Designing a minibinder against a DUF2835 protein

The target is a DUF2835 domain-containing protein from a Cellvibrionales bacterium, and the sequence here may be just one domain of it.

Target sequence: MVNKLTETDGVAEQYIVELAISKQELLKYYRGAASQISAVATDGQTILFPVTAIQPFVTHEGVFGRFQLQVNSQGRLLKISLQ

The starting binder is a helical protein of 94 residues: SNEKLDLKELLEKALSEQDLGDLIGIASLLMGDSPSEIVKKIENMTKEEFIEFMDKLKEEIKKWGKEEGDEELAKALIKRVDEIKEKFKKYVAQ

In silico complex, binder last:
């Protein structure tokens, strides 16, 4: 049975990150210098994910909160949600 | 091809996801609207109104840089918005 080879790549890992990105820090991303954010998860692992992923959570003060990241087996971000 | 094309469709063809994300993010942070409000405003603009919106955003960035004392970052952000504006204008001029 080889159905695992044909399955859509699903959630393989979940991480919790606490983000505290000020307005000024966030604007530095938007100047086009970097397309990814680096954050340390609660388990100590460094996670890279696209700046575009946090857009729904931007306020006039920046991006703050505790976020759950769901990634596939290849480390690709599938979902980010405010916890 | 014609002037009645939905701006949203035109933006998706003319600009990358990163271009749009940067523009919406800067606008949200400096103009006080949420990202979803910015998107709704843009979707209701004409091409000419969108160009004017980007020009207004550059003015807001300049004001912000002076008030915060960070004119170097303001200059870089203005340059980014200008790059997006010129990319959009080049696409629609064909």
């Amino acid at each position: 049975m080889v159905n695992k080879l044909t399955e859509t790549d699903g959630v393989a890992e979940q991480y919790i990150v606490e983000l505290a990105i000020s307005k000024q820090e966030l604007l530095k991303y938007y100047r086009g210098a970097a397309s990814q954010i680096s954050a340390v998860a609660t388990d100590g692992q460094t996670i890279l994910f696209p700046v575009t992923a946090i857009q729904p959570f931007v306020t006039h003060e920046g991006v703050f909160g505790r976020f759950q990241l769901q990634v596939n087996s290849q480390g690709r971000l599938l979902k980010i949600s405010l916890q | 091809s014609n002037e009645k094309l939905d701006l949203k469709e035109l933006l998706e063809k003319a600009l990358s996801e990163q271009d749009l994300g940067d523009l919406i993010g800067i606008a949200s942070l400096l103009m006080g609207d949420s990202p979803s409000e910015i998107v709704k405003k843009i979707e209701n603009m004409t091409k000419e109104e969108f160009i004017e919106f980007m020009d207004k955003l550059k003015e807001e960035i300049k004001k912000w840089g002076k008030e915060e004392g960070d004119e170097e970052l303001a200059k870089a952000l203005i340059k980014r918005v200008d790059e997006i504006k010129e990319k959009f204008k080049k696409y629609v001029a064909q």

The site includes a target helix carrying K23, Q24, L27 and K28, followed by Y30 and a loop beginning at R31. Beside it lies a second stretch, running from Q55 to H60. None of these binders has been made or tested, so every structure and outcome is a prediction. Each variant is built on the running best and compared with it.

1. What does F50V do, in the binder's fourth helix? Predicted affinity decreases. Neither side chain keeps up any contact with the target, and the one addition, binder L30 against target L27, doesn't explain the drop. Trading a large ring for valine may weaken the binder's own packing.

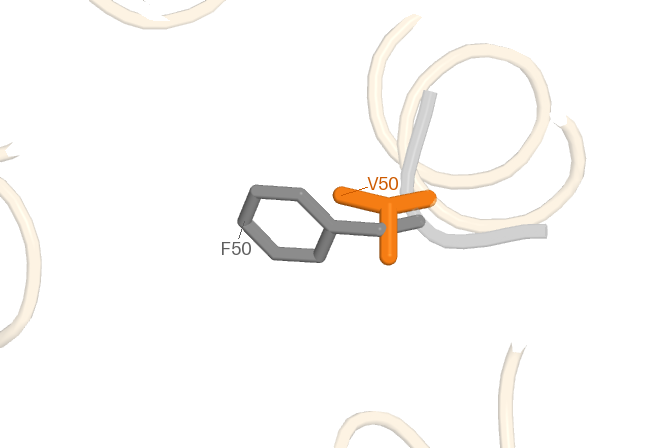
F50V, with the old side chain in gray and the new in orange; target residues, blue in these close-ups, are too distant to appear. Each close-up shows one of several predicted models, with close polar atoms joined by dashes; only those that persist from model to model count as bonds in the text.

2. How do Q18L and L29Y fare together in the second helix? The modelled interface deteriorates sharply, and the binder can no longer be placed reliably. Binder Q18 only grazed the target, but L29 nestled among target K23, L26, L27, Y30, V58 and H60. Tyrosine may be too bulky for that hollow, though the pairing leaves the blame unsettled.

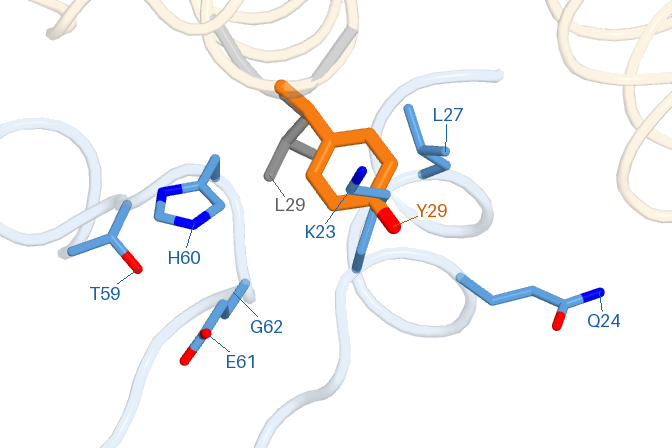
L29Y, laid onto the earlier design's pose, with target K23, Q24, L27, T59, H60, E61 and G62.

3. What about G25N with D70E? Computed binding goes down. Asparagine reaches target Y30 and Q55, where glycine only brushed Y30. Meanwhile the longer glutamate gives up the hydrogen bond that binder D70 made to target Q24, and binder P35 leaves target Q55. The lost bond is a plausible cost, but neither change is tried alone.

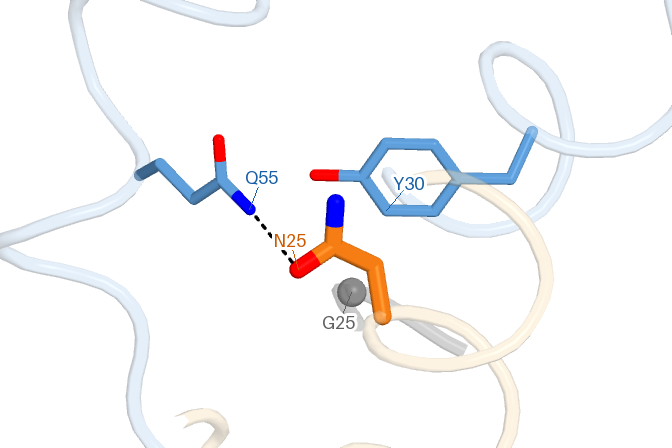
G25N beside target Y30 and Q55.

4. How does the fifth helix respond to L73H? This variant is predicted to bind worse. Histidine still lies against target L27 and K28 and adds a hydrogen bond to the L27 backbone, while binder L77 shifts from target R31 to Y30. The new bond probably fails to repay the cost of putting a polar ring on a greasy surface.

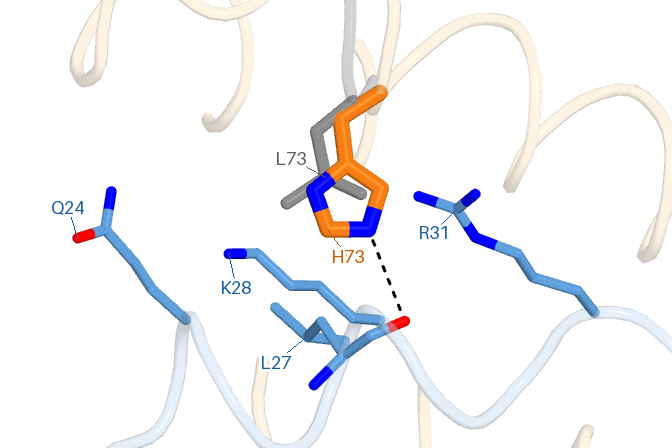
L73H with target Q24, L27, K28 and R31.

5. What happens one turn along, with A76V? Predicted affinity stays about the same. Valine rests on target R31 just as alanine did. Binder D22 gains a hydrogen bond to the backbone of target G32 and binder L77 loses touch with R31, but the reshuffling brings no clear advantage, so alanine stays.

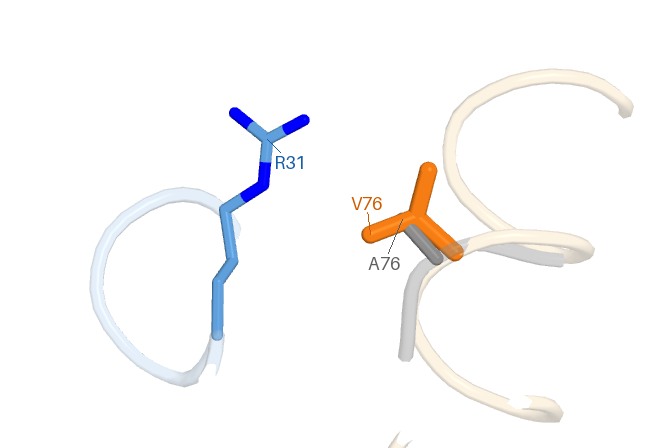
A76V next to target R31.

6. Where do L77A and R80L take the design? Computed binding falls steeply, leaving no dependable model of the complex. Binder L77 covered target L27 and R31, and binder R80 also leaned on R31. Alanine removes most of a hydrophobic side chain and leucine replaces a long, charged one, so either could undermine this side of the interface.

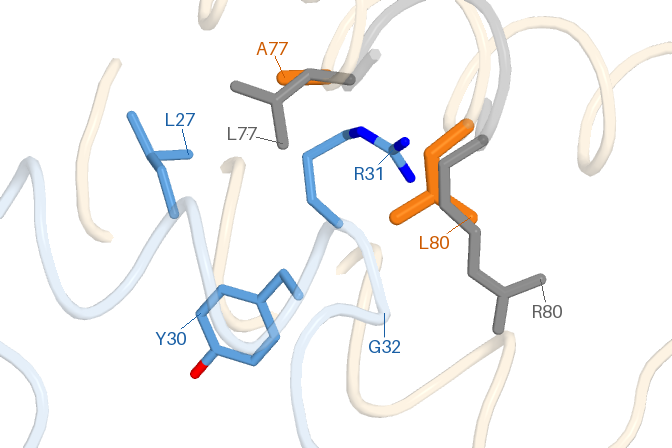
L77A and R80L with target L27, Y30, R31 and G32.

7. And a larger residue at the first of those positions, L77W? The binder is predicted to bind far worse, again with its placement uncertain. Tryptophan is hydrophobic too, but its broad, rigid rings likely cannot fit where leucine met target L27 and R31.

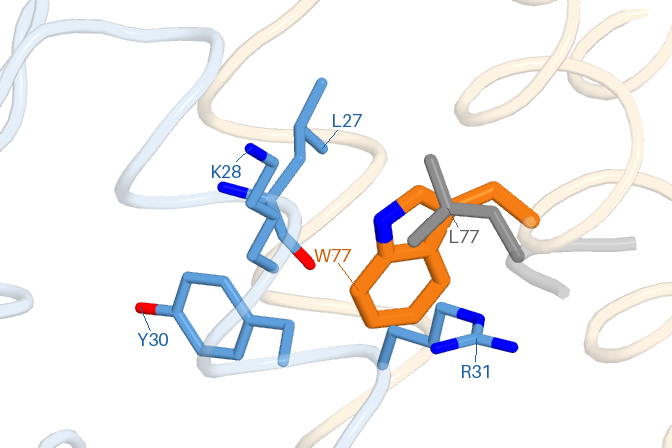
L77W with target L27, K28, Y30 and R31.

8. What comes of pairing A76P with R80L? The modelled interface deteriorates. Proline still meets target R31, but leucine only skims Y30 and R31, and binder L29 loses its backbone hydrogen bond to target K23. Proline tends to disrupt helices, so either change could be responsible. The complex does hold together with R80L present, hinting that L77A mattered in variant 6.

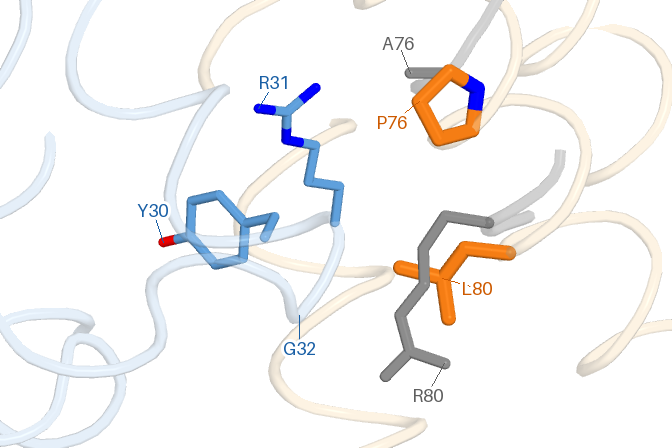
R80L and A76P with target Y30, R31 and G32.

9. Back in the second helix, what does Q18S do? Predicted affinity increases greatly, and this becomes the running best. Glutamine made only glancing contact with target A34, S35 and T52, whereas serine forms a hydrogen bond to the A34 backbone. Its short reach seems to suit that loop. Elsewhere, binder P35 gains target P56, L73 gains R31 and L77 gains Y30, although binder R80 slips off R31.

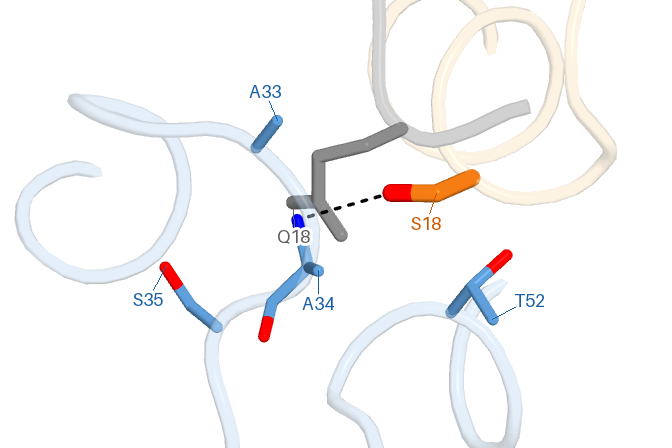
Q18S with target A33, A34, S35 and T52.

10. With S18 in place, how do D22E and L73M perform? Computed binding drops heavily, and no trustworthy binding arrangement emerges. Binder D22 sat against target Y30, and L73 spanned target L27, K28 and R31. Both replacements keep the general chemistry but reach farther, which suggests that shape matters at one or both positions.

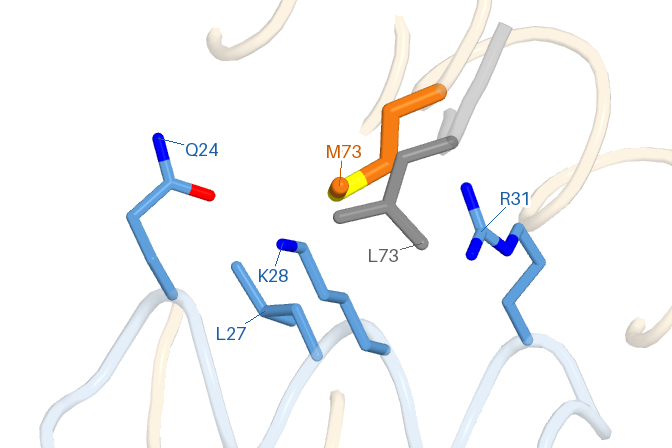
L73M with target Q24, L27, K28 and R31.

11. What is the effect of P35K, in the third helix? The modelled interface deteriorates badly. Proline lay against target P56 and V58, while lysine meets Q55 instead, and binder I24 loses its own contact with Q55. A flexible, charged chain is probably a poor substitute for a compact ring on this nonpolar patch.

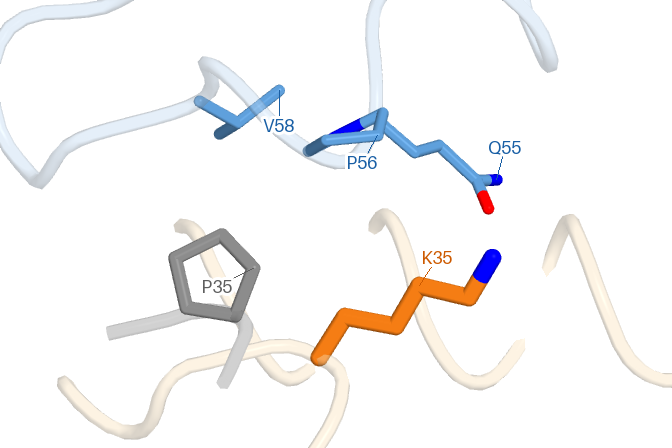
P35K with target Q55, P56 and V58.

12. How does I26M compare? It is predicted to bind better and takes over as the running best. Isoleucine touched target L27 and Y30, and methionine keeps only Y30, so the contacts alone don't account for the gain. An unbranched side chain may sit more comfortably in the helix or against the aromatic ring.

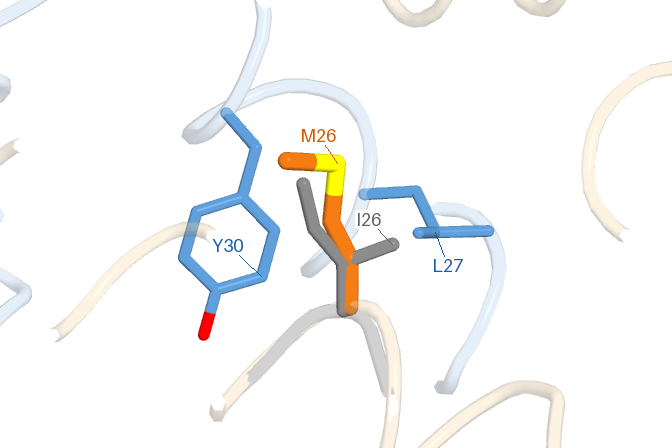
I26M with target L27 and Y30.

13. What if S18Q restores the original residue? Predicted affinity decreases. Glutamine lies against target A34 and T52, but the hydrogen bond to the A34 backbone disappears. Together with variant 9, this suggests that the bond is worth more here than a longer side chain's contacts. Serine stays.

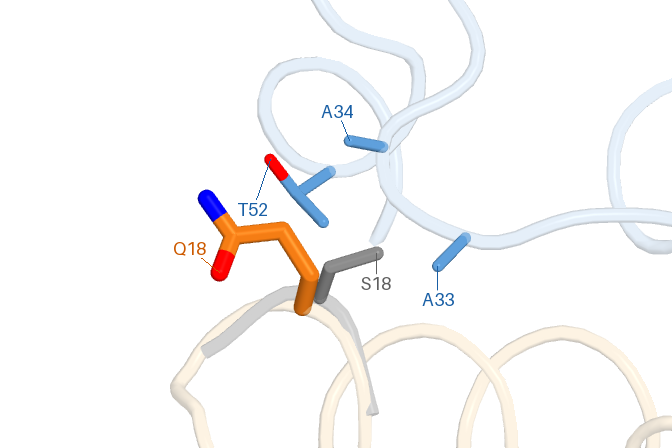
S18Q with target A33, A34 and T52.

14. What follows from L29T with L77I? Computed binding goes down. The smaller, polar threonine keeps target K23 and L27, but loses L26 and V58 along with the backbone hydrogen bonds to K23 and H60. Isoleucine holds on to target L27 and Y30 but misses R31, and binder S18 loses its bond to target A34. Both positions give something up, so the cost cannot be pinned on either.

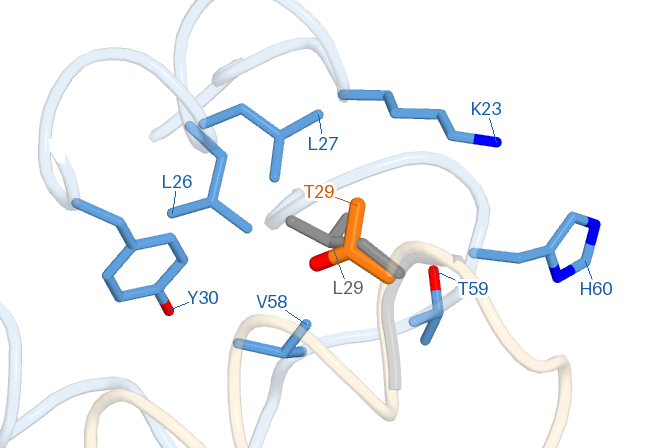
L29T with target K23, L26, L27, Y30, V58, T59 and H60.

15. What do G25S and S28V do together? The modelled interface improves, giving a new running best. Where glycine hardly reached the target, serine sits against Y30 and forms a hydrogen bond to it. Valine gives up binder S28's bond to the backbone of target V58, but lies across both V58 and T59. Either the new polar contact or the broader nonpolar one could be behind the gain.

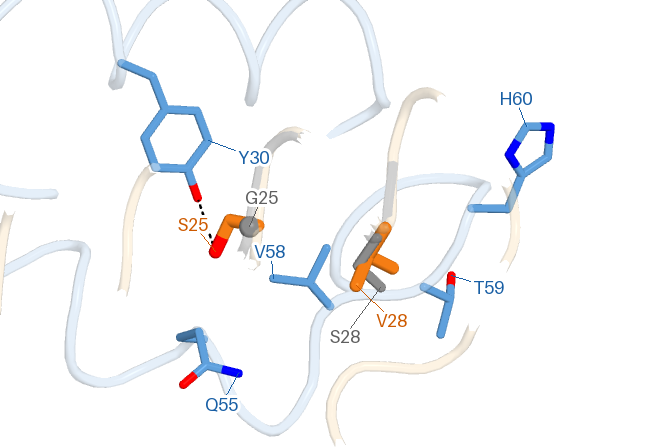
S28V and G25S with target Y30, Q55, V58, T59 and H60.

16. What does E17L contribute? Predicted affinity is essentially unchanged. Glutamate and leucine alike only graze target T52, so the position seems too peripheral for the swap to matter. Glutamate is kept.

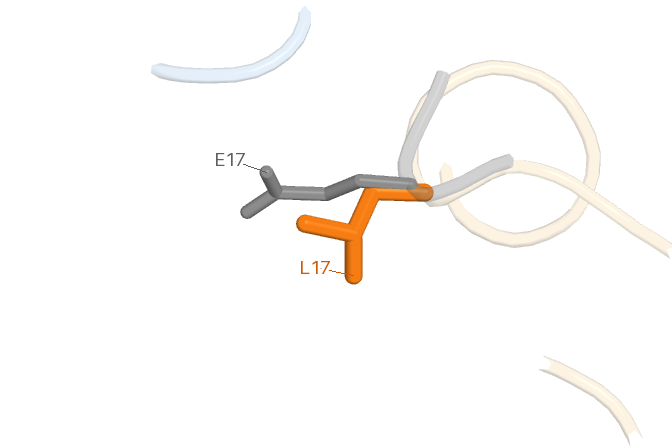
E17L, with no target residue near enough to be drawn.

The best design overall is variant 15, which carries Q18S, G25S, I26M and S28V. It is predicted to bind far better than the start, and its interface is modelled with confidence.

Final sequence: SNEKLDLKELLEKALSESDLGDLISMAVLLMGDSPSEIVKKIENMTKEEFIEFMDKLKEEIKKWGKEEGDEELAKALIKRVDEIKEKFKKYVAQ

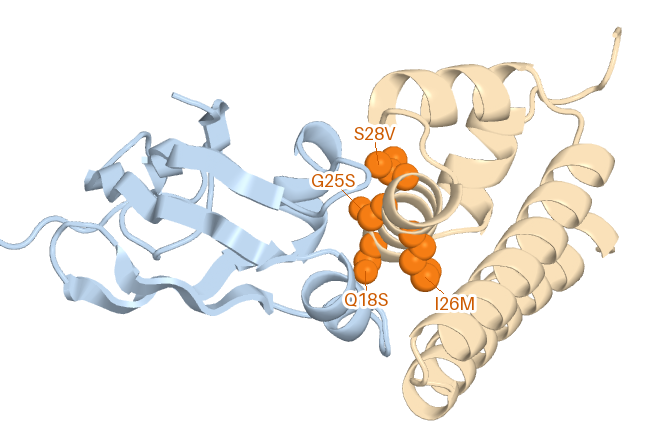
The final complex, with the target in pale blue, the binder in pale orange and the side chains that differ from the start as orange spheres.

For this target, the predictions favor medium-sized hydrophobic side chains around target L27. Binder L29 fills the hollow between the target helix and V58, while L73 and L77 cover L27 and reach R31. Every variant that replaces one of these leucines is predicted to bind worse, though only L73H and L77W isolate the effect. Binder W64 and D70 attend to target Q24, and R80 lies along the R31 loop.

Around that core, the models prefer serine at binder position 18, bonded to the target A34 backbone, methionine at 26 against target Y30, and proline at 35 against target P56. Serine at 25 and valine at 28 are favored as a pair. The things to avoid, on these predictions, are a bulky ring at 77, a polar ring at 73, lysine at 35, glutamine at 18, and shrinking F50 to valine, even though it makes no lasting contact with the target.